# Substitutions in an antibody Fv against a metal ABC transporter ATPase

The target is a metal ABC transporter ATPase from Burkholderiaceae.

Target sequence, possibly a single domain: MGIDMQIVYLGFAGSAQIESEAAAQLVRLERFGRAISGCHLAIEVIHARASKDLPEARRAVPDTALNRTVFDARLDLVLRSGELVPLEHRQGPDPDDVIRAAFDAAERLLQQGVTRN

Starting Fv, with VH and VL each numbered sequentially: VH: QITLKESGPTLVKPTQTLTLTCTFSGFSLSIRGAGVSWIRQPPGKALEWLASIFYNDGTVNNPSLKSRLTVTKDTSKNQVVLTMTNMDPVDTATYYCARTYYSSSYLVGGYVWGQGTLVTVSS VL: DIQMTQSPSSLSTSVGDRVTITCRASQGFSKLPAWYQQKPGKAPKLLIYATYFLKSGVASRFSGSGSGTDFTFTISSLQPEDVATYFCQQLSSNQYTFGQGTKLEIK

Co-folded model of the target and the binder:
Amino acid sequence: MGIDMQIVYLGFAGSAQIESEAAAQLVRLERFGRAISGCHLAIEVIHARASKDLPEARRAVPDTALNRTVFDARLDLVLRSGELVPLEHRQGPDPDDVIRAAFDAAERLLQQGVTRN
Amino acid sequence: QITLKESGPTLVKPTQTLTLTCTFSGFSLSIRGAGVSWIRQPPGKALEWLASIFYNDGTVNNPSLKSRLTVTKDTSKNQVVLTMTNMDPVDTATYYCARTYYSSSYLVGGYVWGQGTLVTVSS
Amino acid sequence: DIQMTQSPSSLSTSVGDRVTITCRASQGFSKLPAWYQQKPGKAPKLLIYATYFLKSGVASRFSGSGSGTDFTFTISSLQPEDVATYFCQQLSSNQYTFGQGTKLEIK
């Protein structure tokens, strides 16, 4: 069963290395093709400290830890109903590691059954 | 499948308070990232976002209307309630509720919409 | 406040043509906008979220792009069923502002 993947790069042009890693990680989800029809992966480069844009909905505490290149990976699962299941983002200095961590979370969720919540 | 439906009065008089209820199914507001937004559209005009409420009780209100708007939720009933005070004829519009998503990195706007309810404000 | 200026406000073109609609945010911290299609008497439908992602079931002739304050929505080959009004929406800074809409018609 095929799972459609869309990848978006924010703040950089992407790379073949990142696309290869995302494709490799997608293989882990293929066995869940009865539950999901696709996934959407956004990868963002964060250099210095962008403001938080949603203070009432998502603001927690002022963040002062900035000044290195960080990759942020977001993975949304697309259920066969068309519903979107956004996962928590993953951040870190190595894009392959953050992609892997995003897919680890997706696989864990799918093993538990997405319809549980 | 996610569905949402708006309910409430279709006619209110100027200065009255409008209360609309969004009843939804296919998701729960207890789910991380879940949200419901209220949007309105005056006849023949653009869409205008009013307010959003999320799983964590976070709310975001349109700043130009914030003194007039209250949004609350009842997660056990799958309902979100919009209250808008001091209605005026310019508030005549179709009011929609919509499923929205909040991620730590971005918002997904109105992913699934109700059919809308026309509210006419006239004397 | 953040404003979204959508252009053009109306457009009449032929089946098979490429259609381009733009949105510009008034401030430089605009976020990943969404694009909606609305047919008369119906609720809007989401086509694209986060600037680029097609909602499941949306035809591949629709696409979005852009960054910063300038965003573009494209229909690669206009079909008769694409006659509608299209809206962009900015989703950042505690303001979820819609553009004023673009009415698309076939000549």

All structures and binding effects here are computed predictions, so experiments might tell a different story.

## VH Ser104→Asp

Problem: VH Ser104, in CDR-H3, only grazes target Glu88 and His89. What does a negatively charged aspartate do here?

Solution: Predicted affinity holds about steady, and the starting design stays. Asp104 sits near the like-charged target Glu88, which loses its salt bridge to VH Arg32. New packing between VH Tyr106 and target Asp76 may offset that cost.

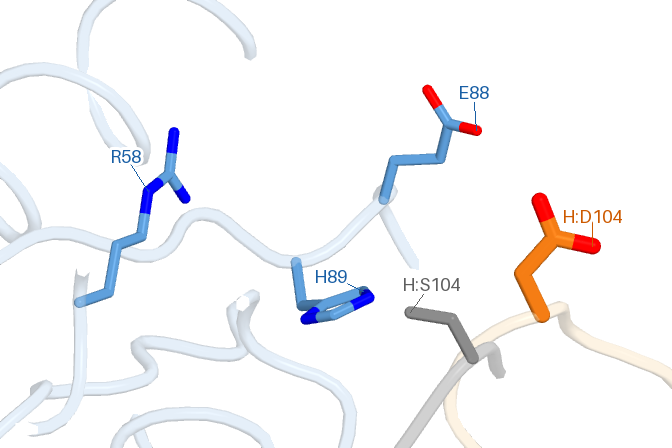
VH Ser104→Asp, with the old side chain in gray, the new one in orange, and target Arg58, Glu88 and His89 in blue. Only one of the repeated predictions is pictured each time, with dashes for its possible hydrogen bonds; a bond that most other predictions lack is treated as absent in the text.

## VL Tyr49→His

Problem: The framework residue VL Tyr49 hydrogen-bonds to target His40 and Asp76 and rests against His40 and Leu84. Can histidine, a smaller polar ring, do the same job?

Solution: Predicted affinity falls sharply, so tyrosine stays. This candidate cannot be placed reliably on the target, leaving its contacts unknown. Histidine may be too short to reach the partners of the tyrosine hydroxyl.

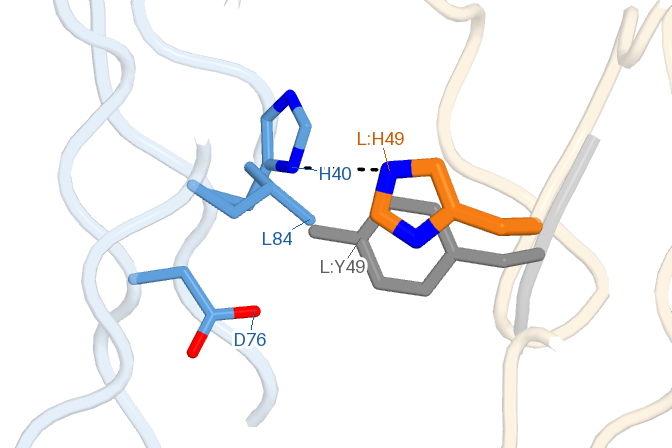
VL Tyr49→His, with target His40, Asp76 and Leu84.

## VH Thr59→His

Problem: VH Thr59, in CDR-H2, makes no consistent contact with the target. Does histidine change anything?

Solution: There is little change in predicted affinity, and the substitution is not kept. Histidine does not engage the target either, which probably explains the indifference.

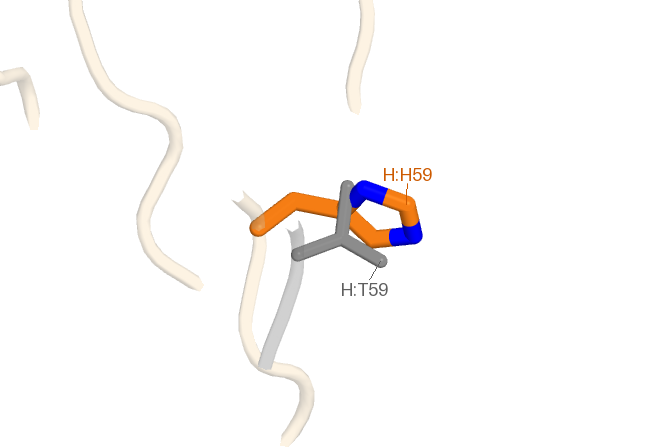
VH Thr59→His, with no target residue near enough to show.

## VL Tyr49→Arg

Problem: VL Tyr49 touches target His40, Leu84 and the acidic Asp76. How does a positively charged arginine fare in its place?

Solution: Predicted affinity falls, and the candidate is set aside. No dependable binding arrangement emerges. Arginine could in principle pair with aspartate, but the site seems to prefer tyrosine's rigid ring and precisely placed hydroxyl.

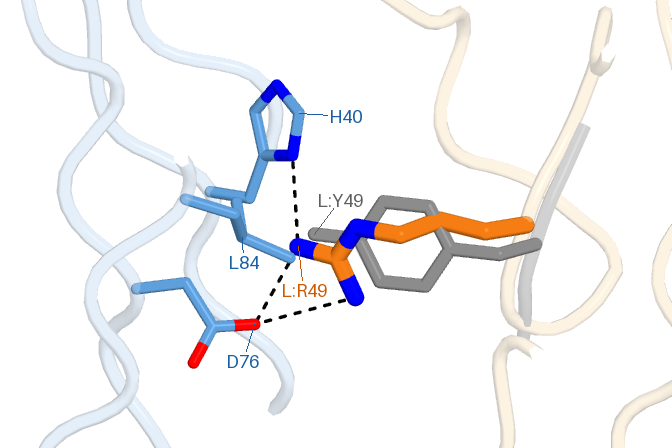
VL Tyr49→Arg beside target His40, Asp76 and Leu84.

## VL Thr51→Ala

Problem: VL Thr51 lies in CDR-L2 without a lasting target contact. What follows from trimming it to alanine?

Solution: Predicted affinity rises, making this the best design so far. Ala51 also stays off the target, but the binder shifts position. VH Tyr106 now packs against target Asp76 instead of Arg74, VH Arg32 loses its salt bridge to target Glu88, and VH Tyr101 leaves target Pro86. The benefit may be indirect, as these contacts do not clearly explain it.

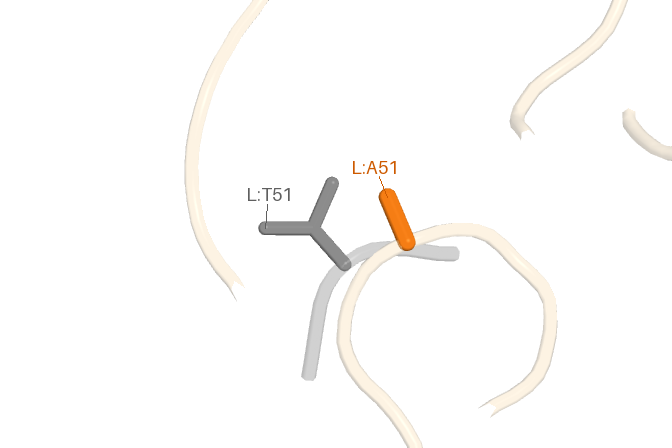
VL Thr51→Ala, with no target residue close enough to draw.

## VH Tyr101→Phe

Problem: VH Tyr101, in CDR-H3, lies against target Glu83 and Leu84, hydrogen-bonding to Glu83 and the Leu84 backbone. What happens when phenylalanine removes its hydroxyl?

Solution: The result is a fall in predicted affinity, so Tyr101 remains. The ring keeps its packing and adds target Pro86, while VH Tyr111 settles against target Gly82. That extra contact apparently cannot repay the hydroxyl's lost hydrogen bonds.

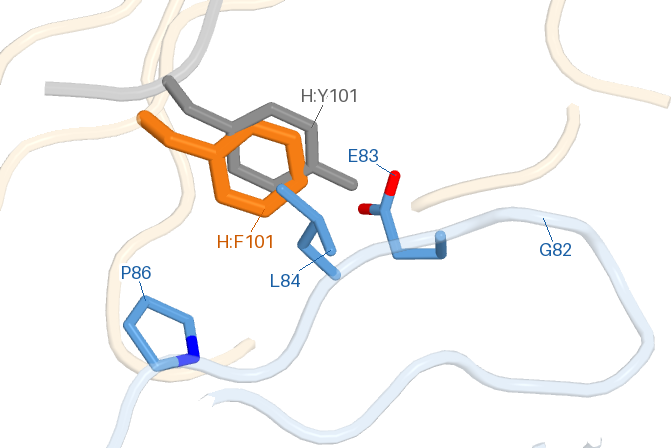
VH Tyr101→Phe among target Gly82, Glu83, Leu84 and Pro86.

## VH Val60→Tyr

Problem: VH Val60, in CDR-H2, has no regular partner on the target. Does a large aromatic tyrosine make a difference?

Solution: Predicted affinity rises, and VH Tyr60 joins VL Ala51 in the best design so far. The tyrosine finds no regular partner either, so the contacts leave this gain unexplained.

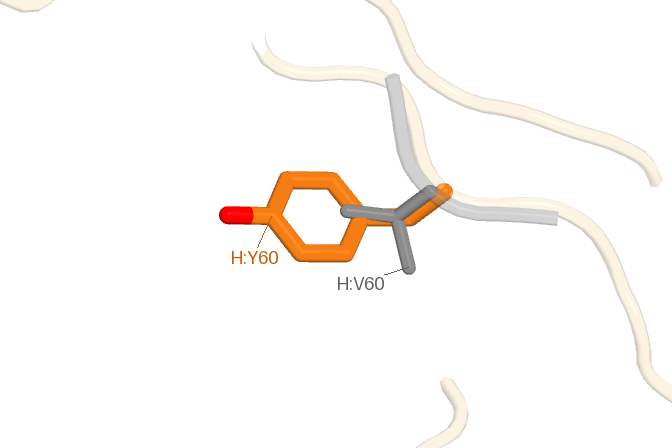
VH Val60→Tyr, with no target residue within drawing range.

## VL Phe53→His

Problem: VL Phe53, in CDR-L2, lies across target strand residues Gln6, Val8, His40, Leu41 and Ala42. How does histidine suit this patch?

Solution: Predicted affinity falls steeply, and phenylalanine is retained. His53 hydrogen-bonds to target Gln6 and still touches Val8, His40 and Leu41, but loses Ala42. This largely nonpolar patch probably gains more from a broad hydrophobic ring than from an added hydrogen bond.

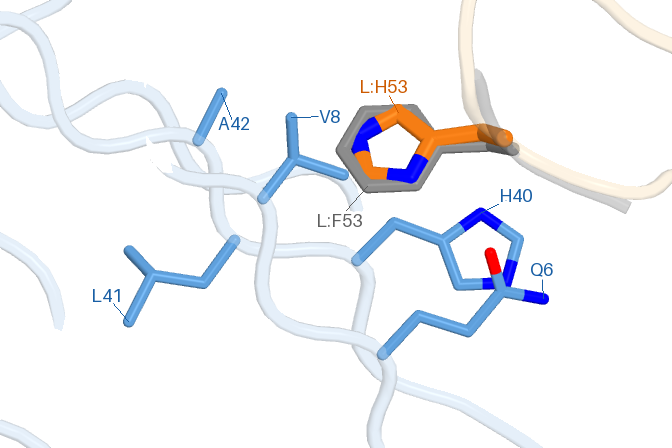
VL Phe53→His against target Gln6, Val8, His40, Leu41 and Ala42.

## VL Leu54→Tyr

Problem: VL Leu54, in CDR-L2, hydrogen-bonds to target Gln6 through its backbone. What does a tyrosine side chain bring?

Solution: With tyrosine, predicted affinity falls, and the candidate is dropped. The backbone bond survives and the ring adds packing against target Gln6, so the contacts offer no clear cause. More contact does not guarantee tighter predicted binding.

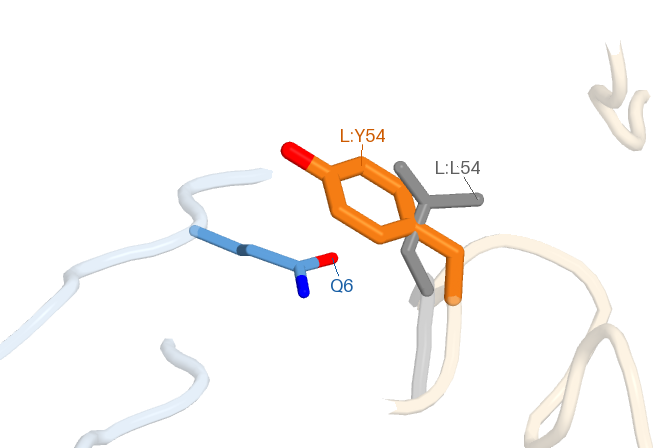
VL Leu54→Tyr next to target Gln6.

## VL Phe53→Thr

Problem: VL Phe53 covers target Gln6, Val8, His40, Leu41 and Ala42. Can a small, branched threonine serve there?

Solution: A large fall in predicted affinity leaves the best design so far unchanged. The candidate's placement is too uncertain to read contacts from. Like histidine, threonine is smaller and more polar than phenylalanine, and it likely covers the patch poorly.

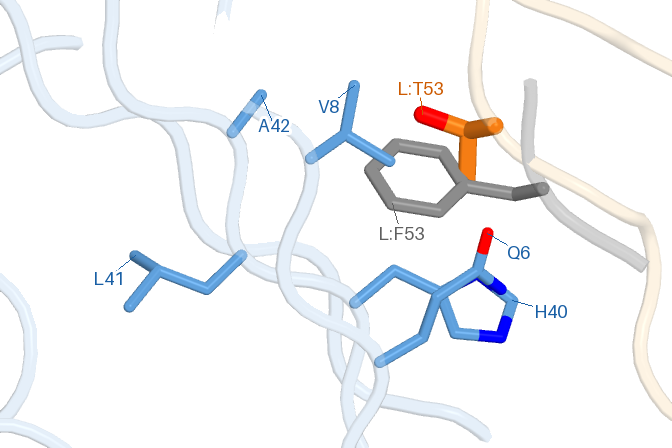
VL Phe53→Thr, with target Gln6, Val8, His40, Leu41 and Ala42.

## VH Ile31→Leu and VL Phe53→Thr

Problem: VH Ile31, in CDR-H1, has no stable target contact at this stage, while VL Phe53 spans the patch around target Val8 and His40. What happens with leucine at the first position and threonine at the second?

Solution: Predicted affinity falls a long way, and neither substitution is kept. VH Leu31 merely brushes target Glu83, and VL Thr53 packs only against target His40. Losing the phenyl ring is the likely cause, since the threonine substitution is very costly on its own.

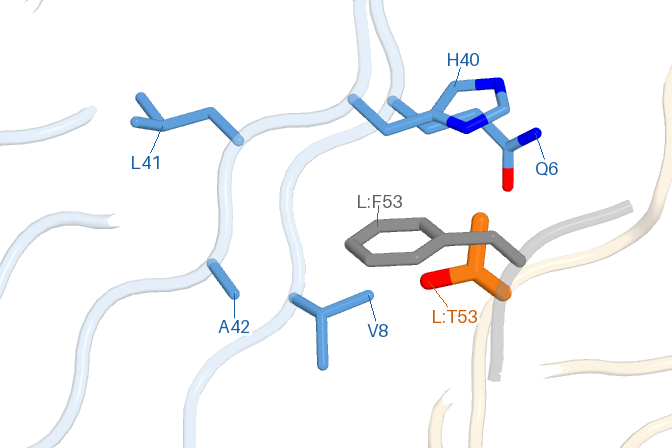
VL Phe53→Thr in the paired candidate, with target Gln6, Val8, His40, Leu41 and Ala42.

## VH Gly26→Leu and VL Leu54→Arg

Problem: VH Gly26, in CDR-H1, lightly touches target Ser81 and Glu83, and the VL Leu54 backbone bonds to target Gln6. How do leucine and arginine, respectively, perform together?

Solution: Predicted affinity rises sharply, and both enter the best design so far. Their own contacts are essentially unchanged. Elsewhere, VH Gln1 gains a hydrogen bond to the target Arg80 backbone and VH Ile31 packs against target Glu83 and Val85, while VH Tyr111 loses its bond to the target Gly82 backbone.

Replacing a flexible glycine may settle CDR-H1 and the nearby start of VH against the target. Neither substitution is tested alone, however, so neither can take the credit.

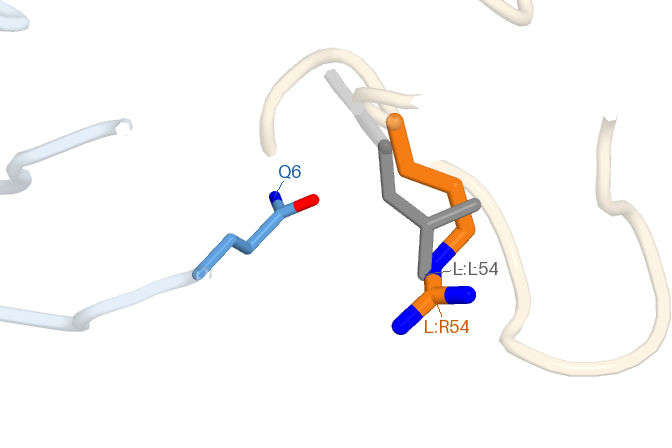
VL Leu54→Arg beside target Gln6.

## VH Tyr106→Phe and VL Tyr49→Leu

Problem: VH Tyr106, in CDR-H3, hydrogen-bonds to target Asp76 and packs against it and Leu84. VL Tyr49 bonds to target His40 and Asp76 and also touches Leu84. Can phenylalanine and leucine, respectively, take over?

Solution: Predicted affinity falls heavily, so both tyrosines stay. VH Phe106 keeps its packing, VL Leu49 touches only target His40, and the hydroxyl hydrogen bonds vanish. VH Ile2 also loses a backbone bond to target Ser81 and VH Ile31 loses its packing, although VH Tyr111 regains its bond to target Gly82. Covering target Asp76 while removing its polar partners is plausibly expensive, but each substitution's share is unknown.

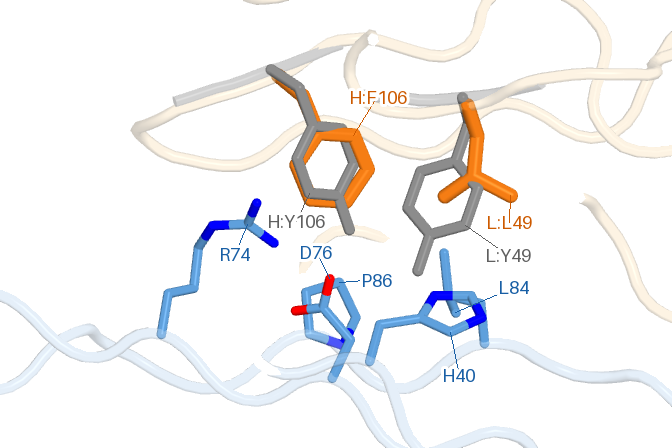
VH Tyr106→Phe and VL Tyr49→Leu, with target His40, Arg74, Asp76, Leu84 and Pro86.

## VH Ile31→Thr

Problem: VH Ile31 now rests against target Glu83 and Val85. What is the effect of a smaller, more polar threonine?

Solution: Predicted affinity falls, and isoleucine is kept. Thr31 has no persistent hold on the target. VH Arg32 also loses its packing and salt bridge with target Glu88, and VH Ser105 its hydrogen bond to target Arg74, while VH Tyr111 recovers its bond to target Gly82. Isoleucine's nonpolar bulk and shape may help seat the loop.

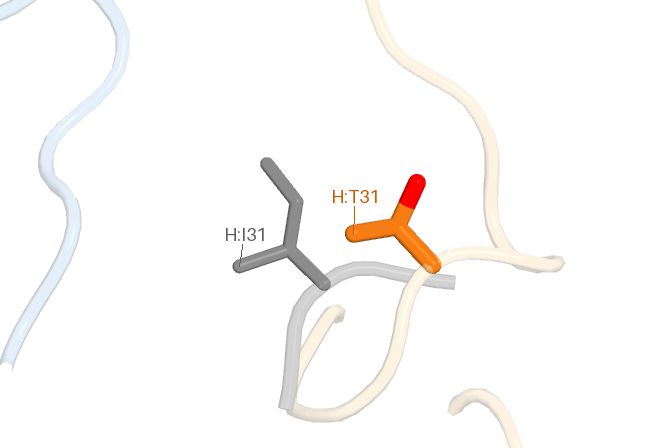
VH Ile31→Thr, with the earlier binder overlaid on the new pose and no target residue near enough to show.

## The final design and what the target wants

The best design overall carries VH Gly26→Leu, VH Val60→Tyr, VL Thr51→Ala and VL Leu54→Arg. Its predicted affinity is far above that of the start, and its interface is modelled with confidence.

Final sequence: VH: QITLKESGPTLVKPTQTLTLTCTFSLFSLSIRGAGVSWIRQPPGKALEWLASIFYNDGTYNNPSLKSRLTVTKDTSKNQVVLTMTNMDPVDTATYYCARTYYSSSYLVGGYVWGQGTLVTVSS VL: DIQMTQSPSSLSTSVGDRVTITCRASQGFSKLPAWYQQKPGKAPKLLIYAAYFRKSGVASRFSGSGSGTDFTFTISSLQPEDVATYFCQQLSSNQYTFGQGTKLEIK

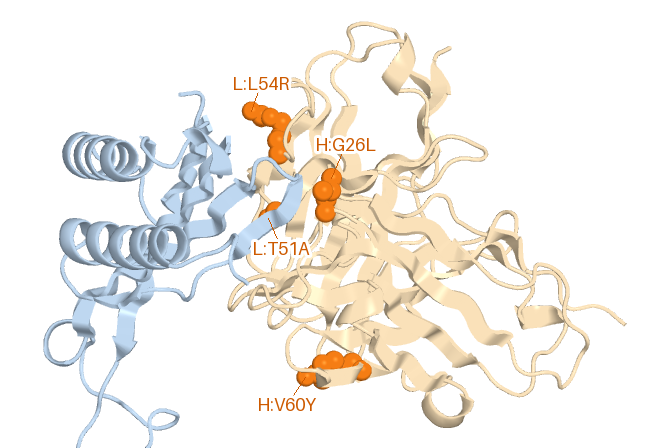
The whole final complex, with the target in pale blue, the binder in pale orange and the substituted side chains as orange spheres.

The predictions favor aromatic side chains matched to the target's strands. VL position 53 wants a broad nonpolar ring over target Val8, Leu41 and Ala42. VL 49 and VH 101 want tyrosine, which combines packing on target Leu84 with hydrogen bonds to target Asp76 and Glu83, respectively. The same may hold for VH Tyr106 at target Asp76, though it is changed only in a pair.

Around this core, the predictions prefer isoleucine to threonine at VH 31, against target Glu83 and Val85. The final model also has salt bridges from VH Arg32 to target Glu88 and from VH Arg99 to target Glu83, neither tested directly.

The changes to avoid are shrinking the core rings, stripping their hydroxyls and placing tyrosine at VL 54. The predicted gains come from positions whose side chains touch the target little or not at all, which favors preserving the aromatic core and varying its surroundings.